Side-chain changes in a nanobody against an HTH cro/C1-type domain-containing protein

The target is an HTH cro/C1-type domain-containing protein from Gammaproteobacteria: MLNKRFSERLNKELDNIGVPEATAERIEILSKLIKIPKFKAEALLNGITSPDEAVLKTLAQELEVNADWLIGKSDSKSGAH

The starting binder is a nanobody (VHH): QVQLVESGGGLVQAGGSLRLSCAASGFTQRILRMAWYRQAPGKQRELVAAIYVAGPTNYADFVKGRFTISRGNAKNTVYLQMNSLSVEDTAVYYCATITRNRGGNAILYWGQGTQVTVSS

Computed backbone of the complex, before any changes:
Amino acid sequence: MLNKRFSERLNKELDNIGVPEATAERIEILSKLIKIPKFKAEALLNGITSPDEAVLKTLAQELEVNADWLIGKSDSKSGAH
Amino acid sequence: QVQLVESGGGLVQAGGSLRLSCAASGFTQRILRMAWYRQAPGKQRELVAAIYVAGPTNYADFVKGRFTISRGNAKNTVYLQMNSLSVEDTAVYYCATITRNRGGNAILYWGQGTQVTVSS
């Protein structure tokens, strides 16, 4: 499921850049990182929704990963060779 | 060669203030997170404050508004403004960064540390 793969990749990348694992803190930081309301950030983190095009672009930019990889359409993470 | 150089540590009386600086050099990739950690004698190293490239910050609970992490106008500089210091803040303070290598893996780098000593 694309929502599940997206949420798994998102949470892993947040782990990789040192965002706290505690749910409330992670929601707060993600909300501020990509400038969306907390309820939307929570839905993305839990795999309930997929990001729209603008949110996906912002996520890919801030995490420095390929957008198609993040949403689960590609196995190639940017900078991976 | 990547380097993290801390400065601004020293001796200060309780209730006083210090400002720590960390200059990061030699990074070819964007620094995704800069942070301050501390380690008191006999204790484990602990996070003090972090700032992410997009601007969000987070602080350890013990900070309670006394410290502020900020980025300098020079891109790879981070500061820790420490106010209302107490003896419990005595520790070696370390700058740390997270960046990606060419393979896309997140890599954590550490500075050498700067001593902060708070006297009563």

The site combines hydrophobic target residues (Ile17, Val19, Ile29, Leu33), the loop backbone at Gly18, and the acidic Glu13, Glu62 and Glu64. The binder's CDR2 covers the hydrophobic patch, CDR1 meets Gly18, Glu62 and Glu64, and CDR3 reaches from Glu13 and Asn16 to Glu64. Numbering is sequential along each chain and follows no antibody scheme.

All structures and outcomes here are model predictions, not experimental findings. Each round is compared with the template, the best design up to that point.

Round 1 puts tyrosine in place of Gly103 in the binder's CDR3, and predicted binding is unchanged. The glycine has no lasting contact with the target, and the tyrosine only grazes target Ser78, so the ring adds little interface. Binder Arg33 gains a hydrogen bond to the target's Gly18 backbone, without evident benefit. The starting design remains the template.

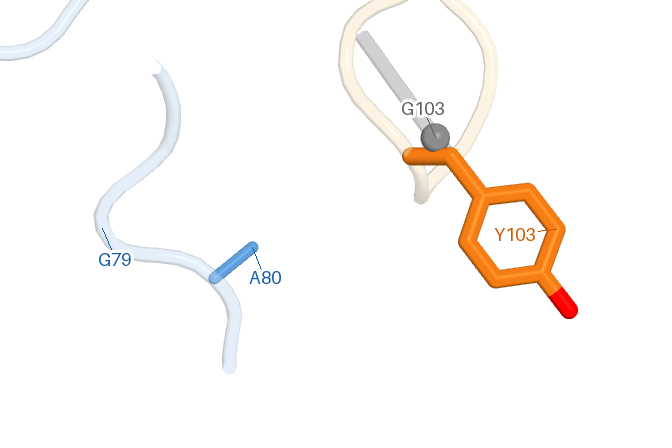
Tyrosine (orange) in place of binder Gly103 (gray), with target Gly79 and Ala80 in blue. These views use one predicted model apiece and draw its polar contacts as dashes; a bond that most other predictions lack is treated as absent in the text.

With threonine in place of Val53 in CDR2, round 2 leaves the modelled interaction about the same. Valine's faint contact with target Glu62 disappears. Elsewhere, binder Arg33 again bonds to the Gly18 backbone, while binder Asp61 comes near the like charge of target Glu25. The template keeps valine.

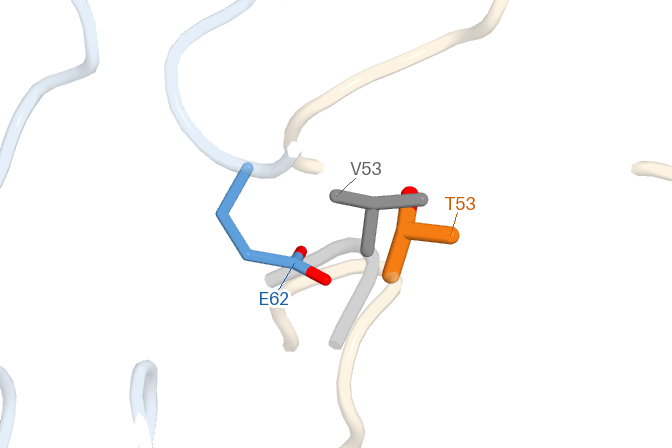
Threonine in place of binder Val53, with target Glu62.

Round 3 tries lysine in place of Arg30 in CDR1, and the predicted effect is neutral. Arginine forms salt bridges with target Glu62 and Glu64, whereas lysine simply rests against Glu64. Those bridges appear dispensable, at least while a positive charge remains. The change is not kept.

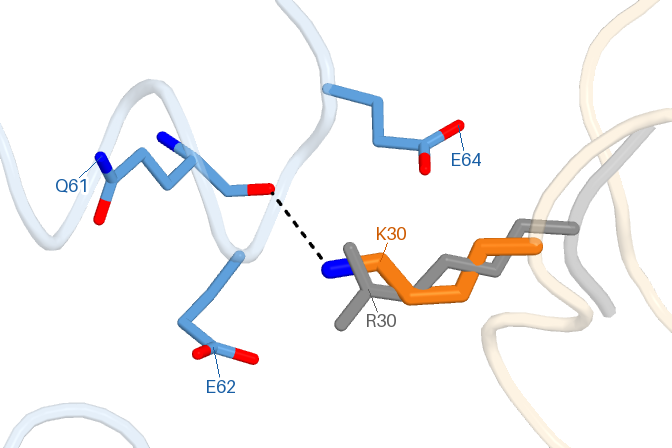
Lysine in place of binder Arg30, with target Gln61, Glu62 and Glu64.

In round 4, a binder with phenylalanine in place of Tyr52 in CDR2 is predicted to bind far more tightly. Both rings lie against target Ile17, Gly18, Val19 and Ile29, but tyrosine's hydrogen bond to the Gly18 backbone is gone. In this largely nonpolar patch, stripping water from a hydroxyl may cost more than the bond repays. This design becomes the template.

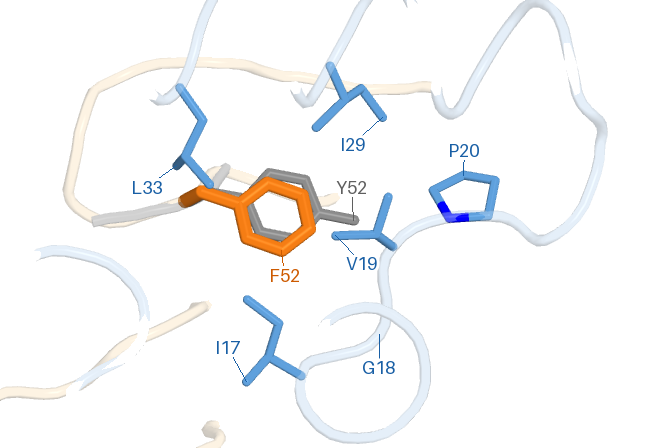
Phenylalanine in place of binder Tyr52, with target Ile17, Gly18, Val19, Pro20, Ile29 and Leu33.

Glutamine in place of Arg33 in CDR1, in round 5, is computed to be strongly unfavorable. In the template, arginine lies against target Gly18 and hydrogen-bonds to its backbone. The variant cannot be placed reliably on the target, so its contacts are unknown, though the shorter, neutral glutamine may be unable to hold that backbone. Arg33 stays.

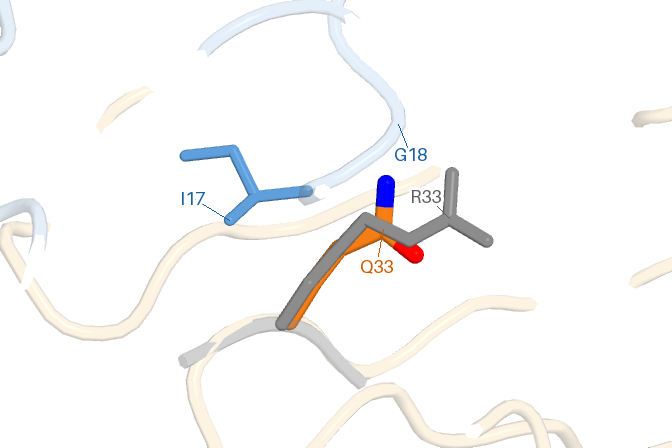
Glutamine in place of binder Arg33, with target Ile17 and Gly18.

Round 6 sets arginine in place of Gln29 in CDR1, and predicted binding is improved. Neither residue touches the target consistently, so contacts do not explain the gain. Longer-range attraction to the acidic surface around target Glu64 is one possibility. Arg29 joins Phe52 in the template.

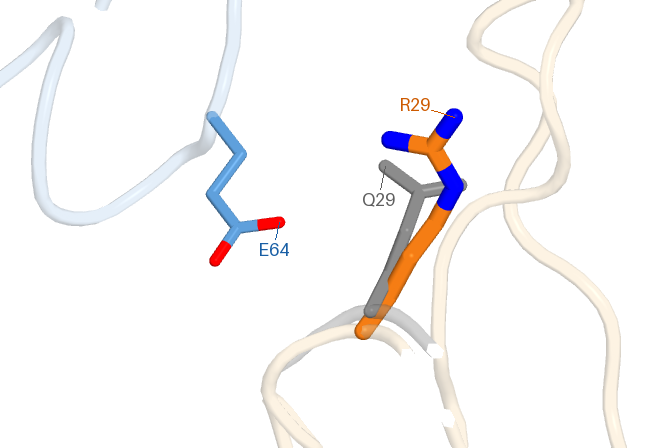
Arginine in place of binder Gln29, with target Glu64.

With histidine in place of Ala106 in CDR3, in round 7, the modelled interaction gets much weaker. Both side chains sit against target Asn16, so the contacts show no clear cause. A space that suits a methyl group may accommodate a larger, polar ring poorly. The template retains alanine.

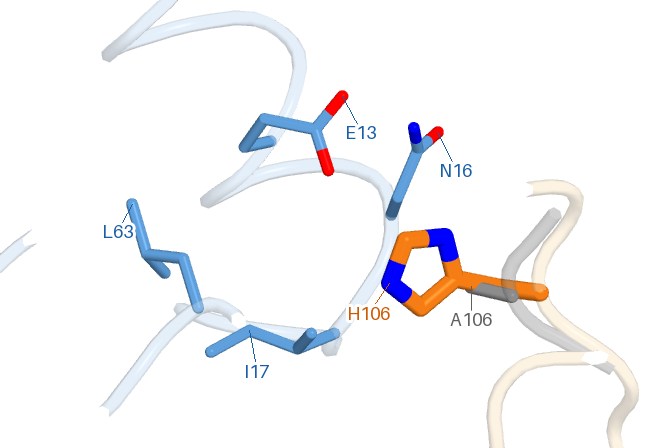
Histidine in place of binder Ala106, with target Glu13, Asn16, Ile17 and Leu63.

Round 8 introduces proline in place of Arg30 in CDR1, and predicted binding holds steady. Proline still lies against target Glu64 but loses the salt bridges to Glu62 and Glu64. Taken with the lysine result, this suggests that neither the bridges nor the charge at this position are essential. The template stays as it is.

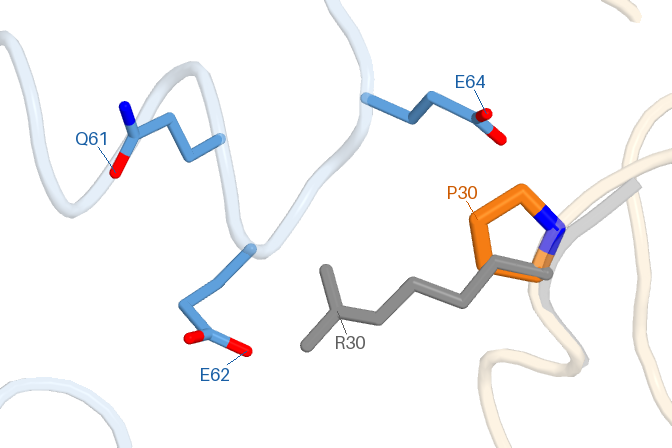
Proline in place of binder Arg30, with target Gln61, Glu62 and Glu64.

In round 9, glutamine in place of Leu108 in CDR3 is computed to be neutral. Neither the nonpolar leucine nor the polar glutamine makes a stable contact with the target, which probably explains why polarity matters little here. Leucine is retained.

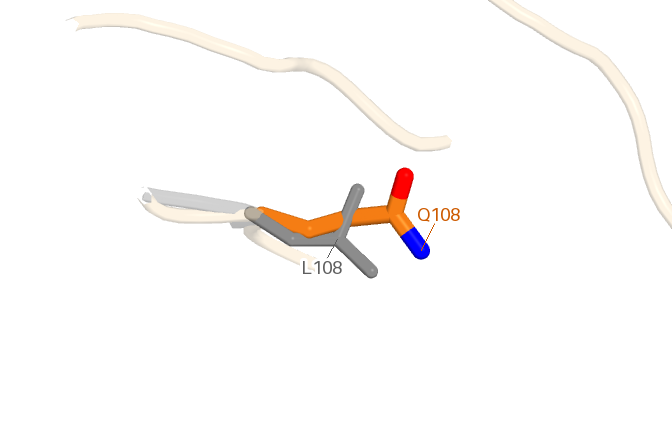
Glutamine in place of binder Leu108, with no target residue near enough to draw.

Round 10 tests tyrosine in place of Gly103 on the current template, with no appreciable predicted effect. Here the binder's glycine brushes target Ser78, while tyrosine finds no consistent partner. So light a contact seems to count for little, and the change is left out.

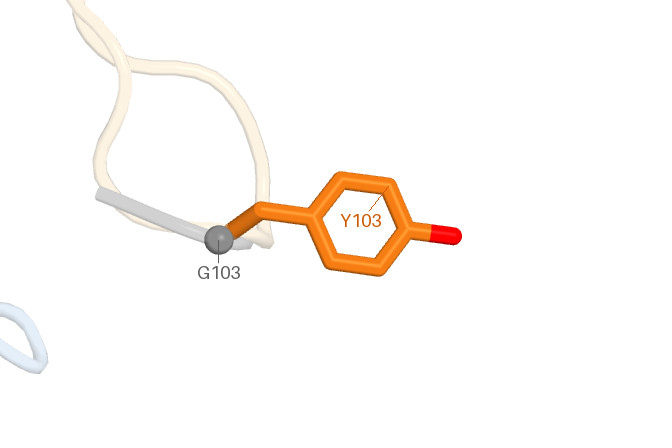
Tyrosine in place of binder Gly103, with no target residue near enough to draw.

Round 11 puts tyrosine in place of Gly104 in CDR3, and the modelled interaction is essentially unchanged. A marginal contact with target Lys77 gives way to packing against target Glu64. The loop apparently has room for a large side chain here but gains nothing from it. The template keeps glycine.

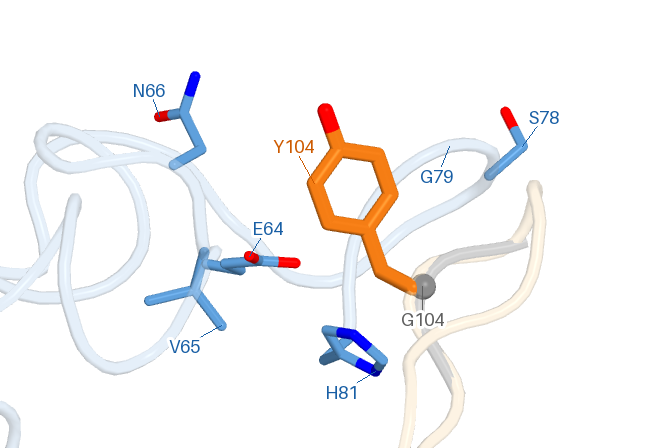
Tyrosine in place of binder Gly104, with target Glu64, Val65, Asn66, Ser78, Gly79 and His81.

For valine in place of Phe52 in CDR2, in round 12, the predicted effect is strongly negative. Phenylalanine spans target Ile17, Gly18, Val19 and Ile29, whereas the valine design yields no dependable bound structure. Hydrophobicity alone seems insufficient, probably because a short, branched side chain cannot cover the same surface as a ring. Phe52 stays.

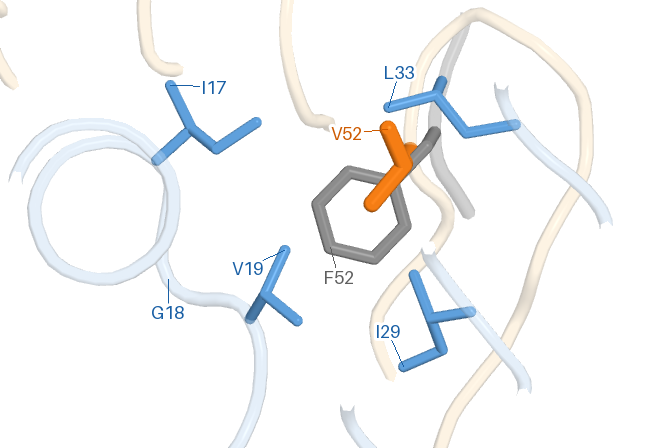
Valine in place of binder Phe52, with target Ile17, Gly18, Val19, Ile29 and Leu33.

Glutamate in place of Asn105 in CDR3 leaves predicted binding unchanged in round 13. Asparagine only skims target Lys77, and glutamate forms no lasting contact despite having the opposite charge to that lysine. Binder Arg30 also stops packing against target Glu64, at no apparent net cost. The change is not adopted.

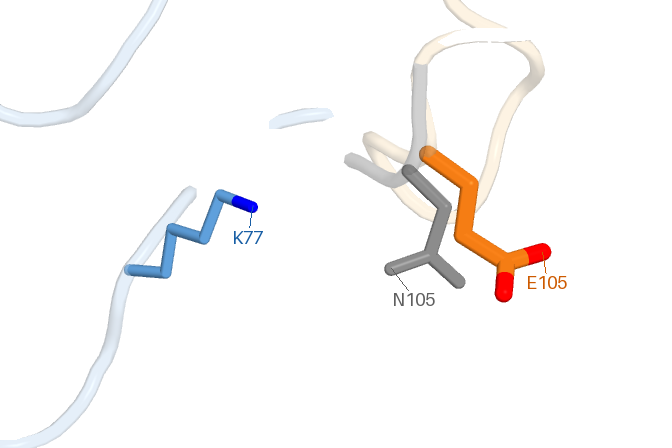
Glutamate in place of binder Asn105, with target Lys77.

Round 14 tries glutamate in place of Gly104 in CDR3, and predicted binding is greatly reduced. Glycine's slight contact with target Lys77 is lost, and glutamate finds no stable partner. The backbone of target Glu64 loses its hydrogen bond with binder Arg100 and gains one with the backbone of binder Gly103. Since tyrosine is tolerated here, bulk is an unlikely cause; a negative charge near Glu64 may instead unsettle the loop. Gly104 is retained.

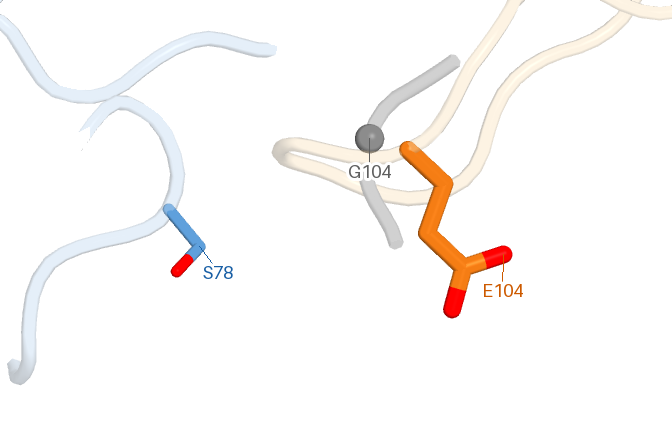
Glutamate in place of binder Gly104, with target Ser78.

In round 15, serine in place of Val53 in CDR2 is computed to be favorable. Both residues make only glancing contact with target Glu62, which leaves the gain unexplained. Threonine also has a hydroxyl but is neutral on the starting template, so serine's smaller, unbranched shape may be what helps. Ser53 enters the template alongside Arg29 and Phe52.

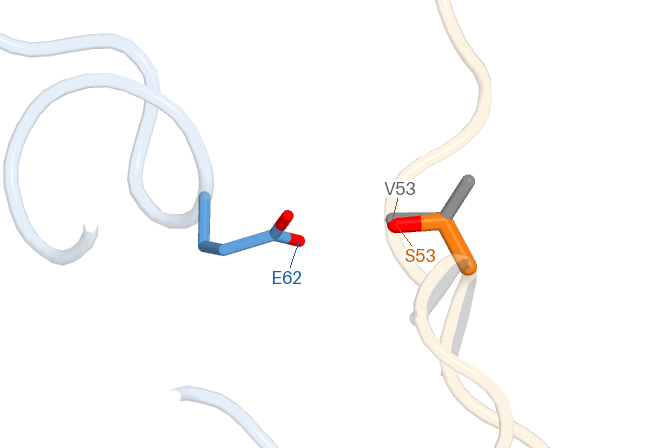
Serine in place of binder Val53, with target Glu62.

Round 16 applies tyrosine in place of Gly103 to this template, and the predicted effect is neutral. Either binder residue just reaches target Ser78, as fits a position at the fringe of the interface. Glycine stays.

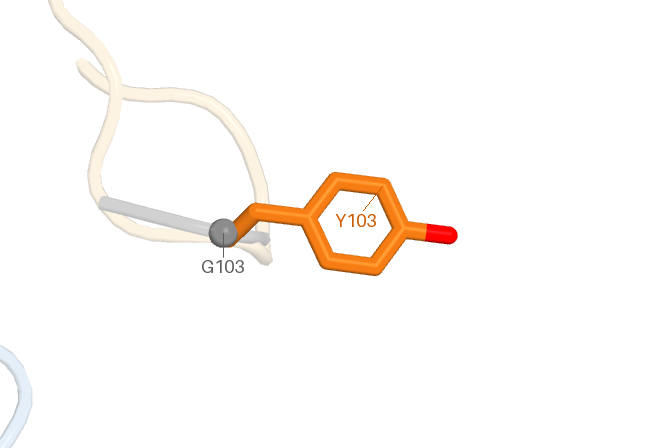
Tyrosine in place of binder Gly103, with no target residue close enough to appear.

Round 17 returns to glutamine in place of Leu108, and the modelled interaction is about as strong as before. This CDR3 position again has no persistent target contact with either side chain, and the template is unaltered.

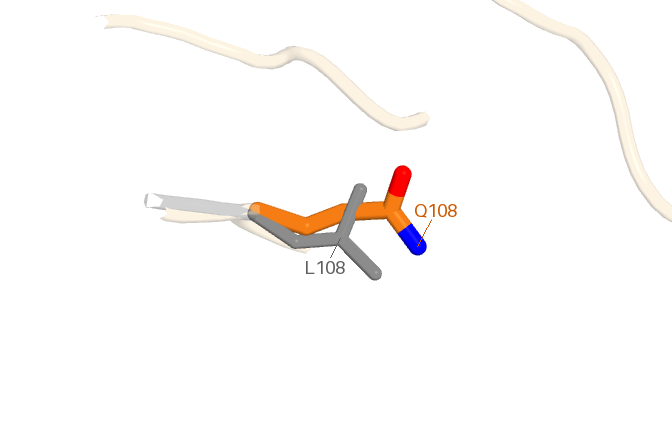
Glutamine in place of binder Leu108, with no target residue close enough to appear.

In round 18, a binder with tryptophan in place of Leu32 in CDR1 is predicted to bind far more weakly. Leucine rests against target Glu64, while tryptophan also reaches Ile17, Glu62 and Leu63. However, binder Phe52 loses contact with target Ile17, and binder Arg30 and Arg100 lose their hydrogen bonds to the target backbone at Gln61 and Glu64, respectively. The bulky indole seems to win its contacts by displacing more useful ones. Leu32 is kept.

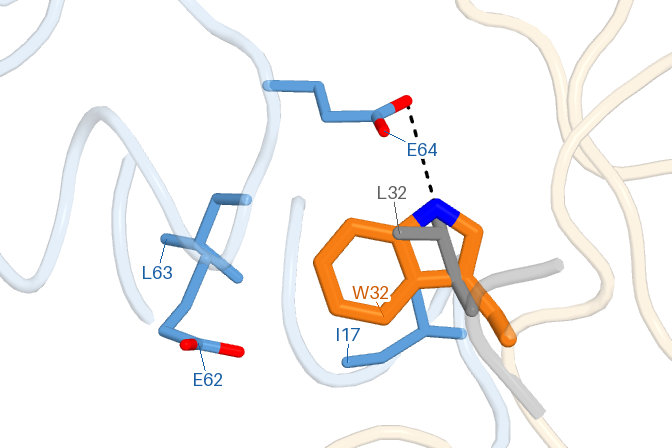
Tryptophan in place of binder Leu32, with target Ile17, Glu62, Leu63 and Glu64.

The best design overall carries arginine in place of Gln29, phenylalanine in place of Tyr52 and serine in place of Val53. It is predicted to bind far more tightly than the starting nanobody, and its interface is modelled with confidence.

Its sequence is: QVQLVESGGGLVQAGGSLRLSCAASGFTRRILRMAWYRQAPGKQRELVAAIFSAGPTNYADFVKGRFTISRGNAKNTVYLQMNSLSVEDTAVYYCATITRNRGGNAILYWGQGTQVTVSS

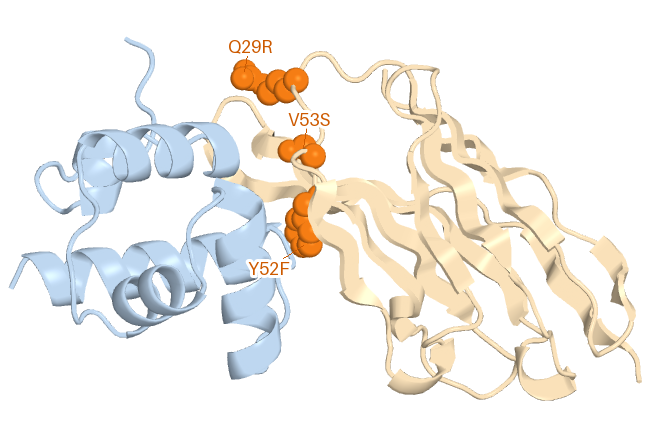
The whole final complex, with the target in pale blue, the binder in pale orange and the side chains that differ from the start as orange spheres.

The predictions favor a binder that covers target Ile17, Gly18, Val19 and Ile29 with a nonpolar aromatic ring at position 52, where phenylalanine does far better than tyrosine or valine. Around it, binder Ala54 and Pro56 meet target Leu33, binder Asn58 meets Pro20 and Ile29, and binder Ile98 meets Ile17. Binder Arg100 forms a salt bridge with target Glu13 and hydrogen-bonds to the backbone of Leu63 and Glu64. These supporting positions are not varied, so their importance is inferred from the structure alone.

The predictions also favor arginine at binder position 33 against target Gly18, a moderately sized leucine at 32 against Glu64, and a small alanine at 106 against Asn16. At the binder's periphery, arginine at 29 and serine at 53 help with little or no direct contact. The changes tried at 30, 103, 105 and 108 make little difference, even where salt bridges are lost. The changes to avoid, by these predictions, are a hydroxyl on the ring or loss of the ring at 52, glutamine at 33, a bulky ring at 32 or 106, and a negative charge at 104.